The starting design is an 81-residue minibinder that rests an N-terminal loop and two helices against its target, a bacterial ABM domain-containing protein.

Target sequence: MSAPARPIVVVARWSVPASARAIVLALLPELQRQSLQEPGCLGYEVLHAPQALECIVLIERYRDSAAIEAHRSSTHYSSLVVERIVPLLSSRQVDLLETLD

Starting design: SSYIDLFEEDDVNIILTRLGKRLRNEELSIAELEFILLILEKVRESIEIMKREMGMDMEEYEAKLAEVREMAERRLREAKQ

Predicted starting complex, target first:
Amino acid sequence: MSAPARPIVVVARWSVPASARAIVLALLPELQRQSLQEPGCLGYEVLHAPQALECIVLIERYRDSAAIEAHRSSTHYSSLVVERIVPLLSSRQVDLLETLD
Amino acid sequence: SSYIDLFEEDDVNIILTRLGKRLRNEELSIAELEFILLILEKVRESIEIMKREMGMDMEEYEAKLAEVREMAERRLREAKQ
């Protein structure tokens, strides 16, 4: 047996202009729901900062890198994130992190 | 590391493939075609960032973008007649 894979945490920070905020917020529940149905998705949290309304933060947890690849190949990622949400953002920052033992 | 980029390289391939399929196979309204053109402009901007900031060779993606943009523009013209 190979060593267990390390879980990976994705922190995505989206900057959403006011004109697009309602549209993006309306898409997030389905994105979260479908992401959590992925076998390798261990968590999918959507956060906002009440004092910085343009900022939406996603904290995603995946079993391993193959699980992240499965997420990025999914229909809900391509249709909701890539096709609908990303074009509405003013900026996007994504960090891939792993837990310390 | 952190890098500000709306479309990552994998996203560019995904979106151009998806939009190409939609333009060939689906009925699309004027509003949908206009939104597709907005997406393609954002993709173009991301490609420029990857070329300028990361030194990437994006020639294949630029050719595919041009093809998909032409399809969308043609369909929009036809829909407005």

The binder's loop runs alongside a target strand, making backbone hydrogen bonds to R92. Helix 1 lies across the target's helical surface from Y77 to E83, and helix 2 covers target P87 and L88. All structures and binding effects here are model predictions, so experiments might show something different.

## F to Q at position 7

The first mutant changes F to Q at position 7, in the binder's loop, where the ring sits against target V82, V86 and P87. The prediction places it far below the starting design, which remains our working design. No reliable pose emerges. A polar amide is probably a poor partner for three hydrophobic side chains.

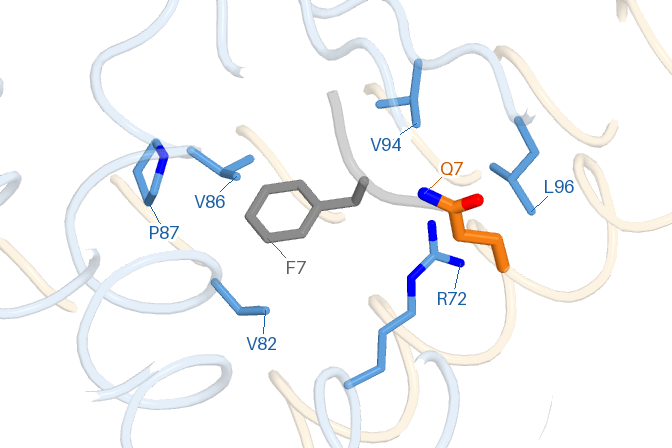
F to Q at position 7, laid onto the earlier pose, with the old side chain gray, the new one orange and target residues, including V82, V86 and P87, blue. Each close-up shows one of several predicted models, with close polar atoms joined by dashes; the description keeps to bonds found in a majority of the models.

## F to V at position 7

F to V at position 7 offers the same target patch, V82, V86 and P87, a small, branched hydrophobe. This leaves the modelled hold far looser than the working design's, and F7 stays. The binder cannot be placed with confidence. Hydrophobicity alone seems insufficient, perhaps because valine cannot span what the ring covers.

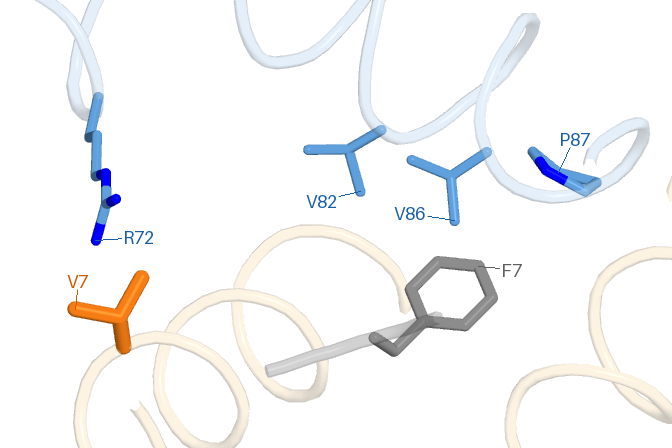
F to V at position 7, superimposed on the earlier pose, with target R72, V82, V86 and P87.

## I to Q at position 39

In binder helix 2, I to Q at position 39 replaces a side chain that leans on target P87. Predicted affinity falls sharply, so I39 is kept. The docking is uncertain, but the nonpolar face of a proline ring plausibly prefers a hydrocarbon neighbour to an amide.

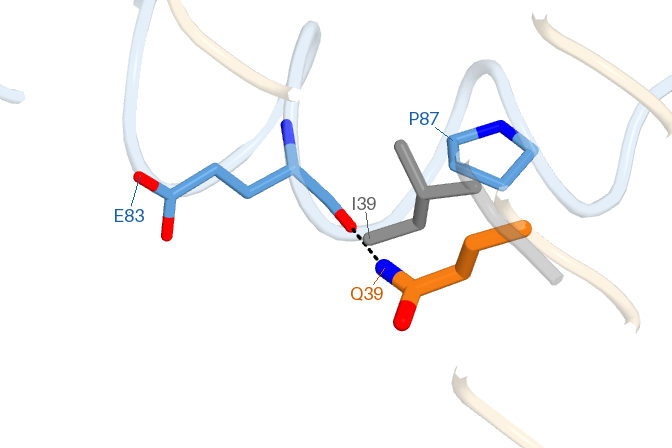
I to Q at position 39, beside target E83 and P87.

## R to Y at position 18

R to Y at position 18, in helix 1, removes an arginine that lies along target S78 and S79 and forms a salt bridge with E83. The calculation ranks this mutant below the working design, and it is set aside. There is no dependable pose to inspect, though losing the charge that pairs with E83 is one likely cost.

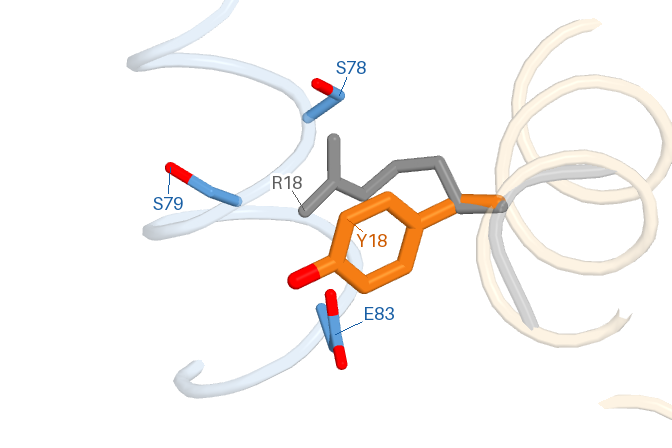
R to Y at position 18, overlaid on the earlier pose, with target S78, S79 and E83.

## I to F at position 15

One turn back along the helix, I to F at position 15 enlarges a side chain in contact with target V82 and E83. The expected grip is looser, and the substitution is dropped. With no convincing placement, I can only suggest that the ring is too bulky for the space between the helices.

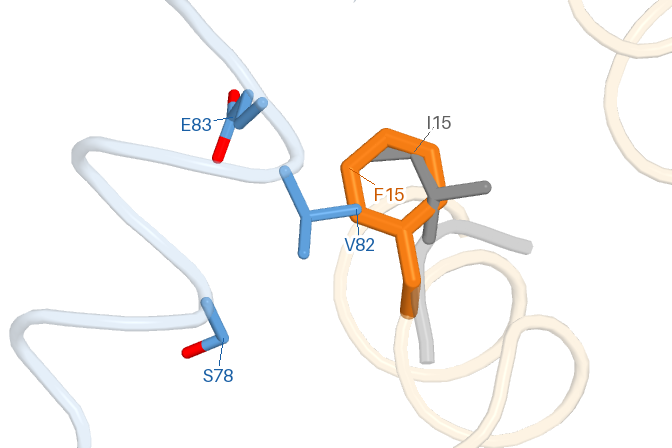
I to F at position 15, set on the earlier pose, with target S78, V82 and E83.

## K to V at position 42

K to V at position 42 changes another helix 2 residue touching target P87. Computed affinity drops steeply, so lysine stays. The model finds no trustworthy arrangement. Valine is shorter, uncharged and less comfortable in a helix, and any of these could be responsible.

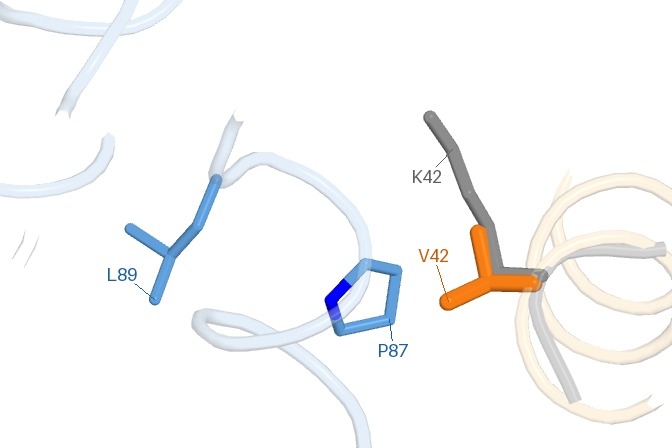
K to V at position 42, laid onto the earlier pose, with target P87 and L89.

## F to W at position 7

Back in the loop, F to W at position 7 enlarges the aromatic group facing target V82, V86 and P87. In predicted binding, it lands far below the working design and is discarded. Again the pose is unresolved. Taken with glutamine and valine, this suggests that the patch selects for phenylalanine's size and shape as well as its hydrophobicity.

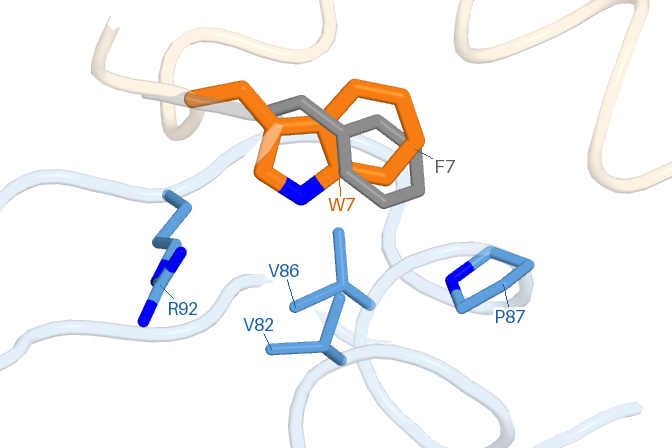
F to W at position 7, superimposed on the earlier pose, with target V82, V86, P87 and R92.

## D to V at position 11

D to V at position 11 replaces a helix 1 aspartate that hydrogen-bonds to target Y77, pairs with R92 and touches V82. The modelled hold becomes much weaker, and D11 is retained. No firm pose is available, but valine can make neither polar interaction and would probably leave those target groups short of a partner.

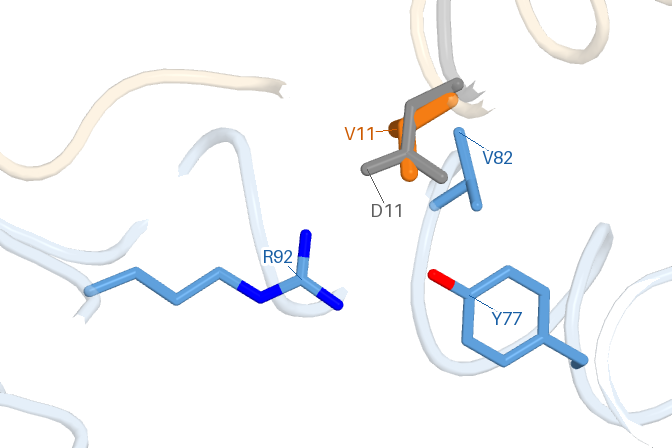
D to V at position 11, overlaid on the earlier pose, with target Y77, V82 and R92.

## D to P at position 5

D to P at position 5 alters a loop residue whose backbone hydrogen-bonds to the backbone of target R92. Predicted affinity rises greatly, and this mutant becomes the working design. P5 only grazes R92, and that hydrogen bond is gone, so direct contacts do not explain the gain. Proline may stiffen the loop in a shape suited to binding.

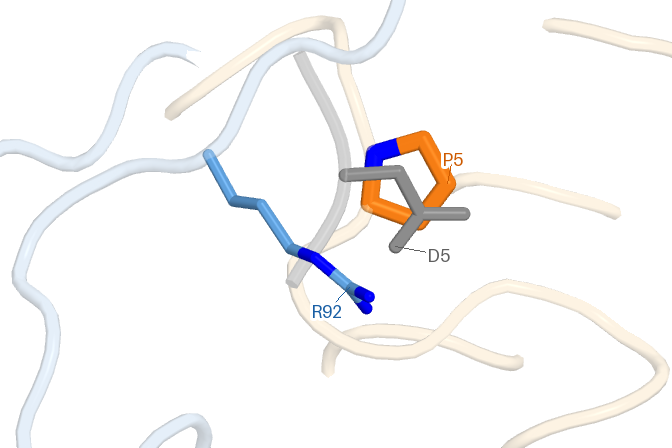
D to P at position 5, next to target R92.

## L to Q at position 6

Next door, L to Q at position 6 changes a leucine that nestles against target V86, L89 and S91 and makes a backbone hydrogen bond to R92. The prediction puts it far beneath the new working design, so L6 stays. The binding geometry is uncertain. Glutamine could in principle keep the backbone bond, which points to lost hydrophobic packing as the cause.

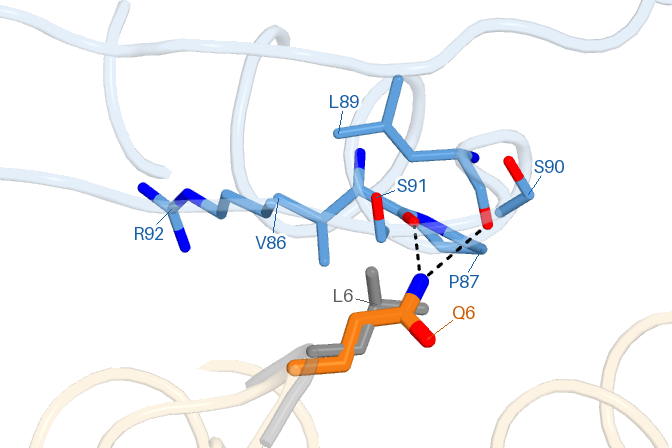
L to Q at position 6, among target residues including V86, L89, S91 and R92.

## R to K at position 18

R to K at position 18 keeps the positive charge. In the working design, this arginine hydrogen-bonds to target S78, lies against S78 and S79, and pairs with E83. Lysine leaves the computed hold far looser and is not adopted. No reliable pose results. Charge alone appears inadequate, and arginine's reach and its flat, hydrogen-bonding guanidinium may both matter.

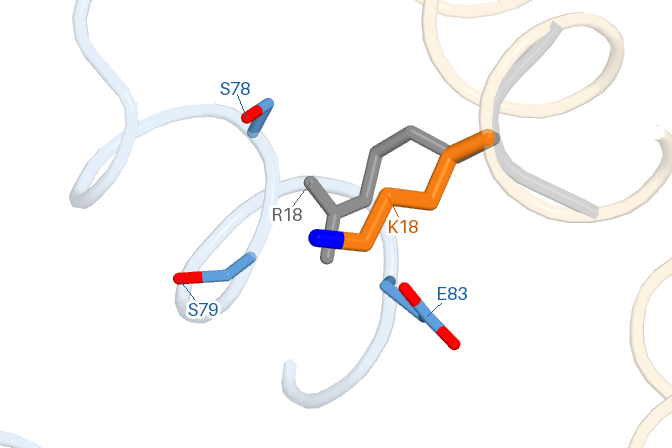
R to K at position 18, set on the earlier pose, with target S78, S79 and E83.

## L to M at position 19

L to M at position 19 changes a helix 1 residue that just brushes target E83. Expected affinity decreases greatly, and leucine is kept. M19 makes fuller contact with E83, but binder I14 loses its packing against target Y77, and binder R18 loses both its hydrogen bond and its packing with target S78. The new contact may shift the helix away from more valuable ones.

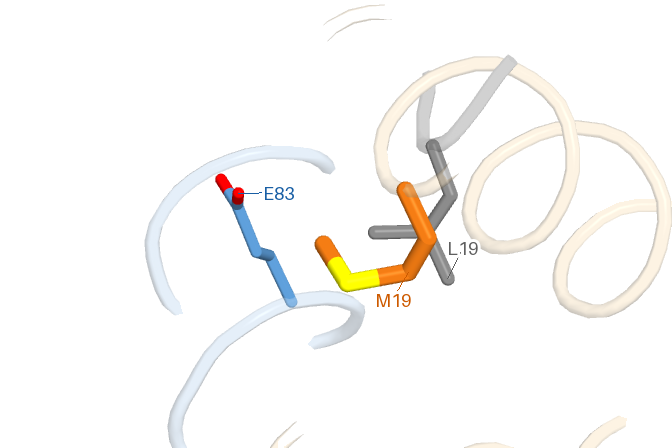
L to M at position 19, beside target E83.

## E to D at position 8

E to D at position 8 shortens an acidic loop residue that, in the working design, has only glancing contact with target R72 and V94. The calculation places it above that design, so D8 is carried forward with P5. The aspartate forms a salt bridge with R72, probably because its shorter side chain positions the carboxylate better. Binder K42 meanwhile loses contact with target P87, suggesting that this contact is dispensable here.

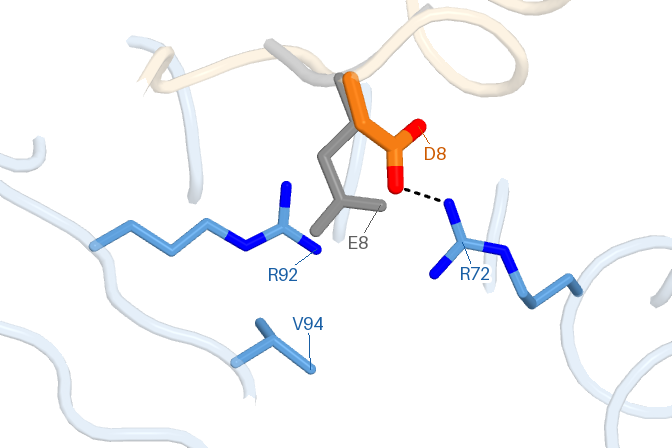
E to D at position 8, with target R72, R92 and V94.

## I to V at position 39

I to V at position 39 trims one carbon from the isoleucine resting on target P87. The predicted hold loosens, and the working design keeps I39. Valine still reaches P87, but presumably covers it less fully. Together with the glutamine mutant, this argues for both nonpolar character and sufficient size.

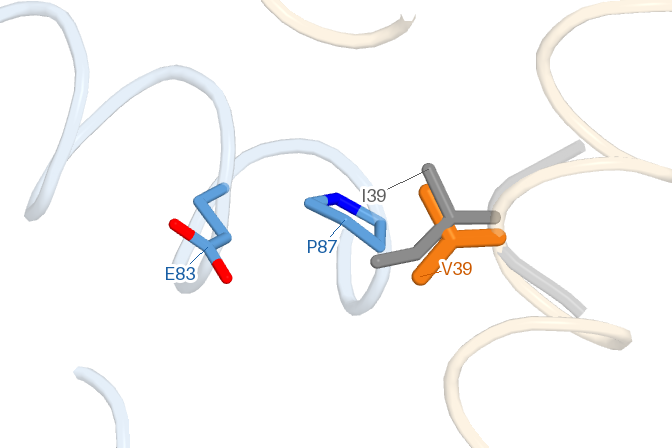
I to V at position 39, near target E83 and P87.

## R to H at position 18

R to H at position 18 puts an imidazole in place of the arginine engaging target S78, S79 and E83. Modelled affinity falls a long way, so R18 remains. The pose cannot be trusted. Histidine is short and mostly neutral and, like tyrosine and lysine, probably cannot match arginine's combination of reach, charge and hydrogen bonding.

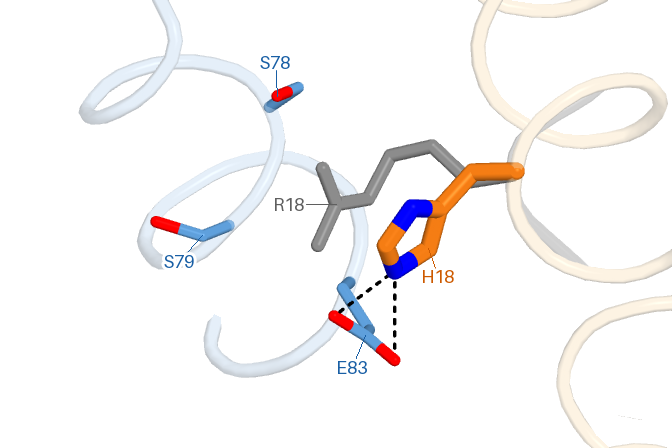
R to H at position 18, with target S78, S79 and E83.

## I to A at position 15

I to A at position 15 cuts the side chain lying against target V82 and E83 down to a methyl group. The prediction ranks this mutant above the working design, and A15 joins P5 and D8. Alanine only skims V82, while binder I39 gains contact with target E83. Since phenylalanine is unfavorable here, less bulk may let the helices settle more comfortably against the target. Alanine's preference for helices could also help.

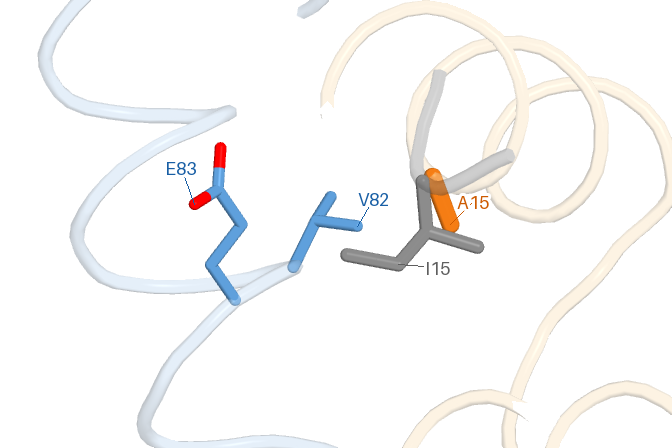
I to A at position 15, facing target V82 and E83.

## The resulting design and what the target wants

The best design in the series combines D to P at position 5, E to D at position 8 and I to A at position 15. Its predicted binding is far better than the starting design's, and its interface is modelled with confidence.

Final design: SSYIPLFDEDDVNIALTRLGKRLRNEELSIAELEFILLILEKVRESIEIMKREMGMDMEEYEAKLAEVREMAERRLREAKQ

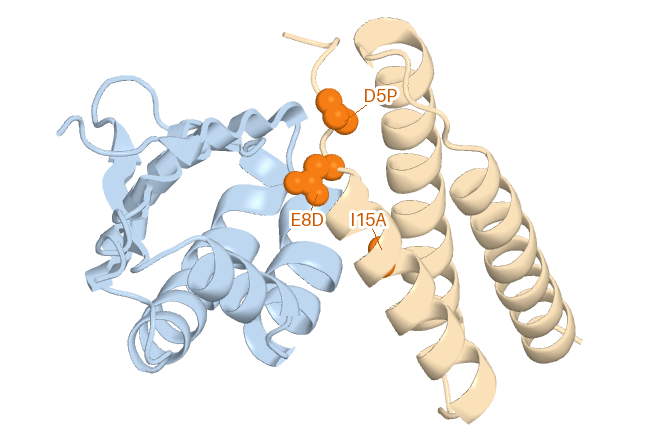
The whole final complex, with the target pale blue, the binder pale orange and the side chains that differ from the start as orange spheres.

In the binder's loop, the predictions favor proline at position 5, leucine at 6 against target L89 and S91, and phenylalanine at 7 on the hydrophobic patch of V82, V86 and P87. They also favor aspartates at binder positions 8 and 11. In the final model both pair with target R72, and D11 additionally engages target R92 and Y77.

Further along helix 1, the preference is for a small residue at 15, leucine over methionine at 19, and arginine at 18 to reach target S78 and E83. Helix 2 does best with isoleucine at 39 over target P87, and with lysine over valine at 42. Binder I4, I14 and F35 add packing, and R22 forms another salt bridge to target E83, though these positions are untested.

The predictions disfavor polar replacements at binder positions 6, 7 and 39, resizing F7, shrinking I39, adding bulk at 15, and giving up the carboxylate at 11 or the guanidinium at 18. Even conservative substitutions can be costly in these models, and an added contact is best avoided when it comes at the expense of those made by I14 and R18.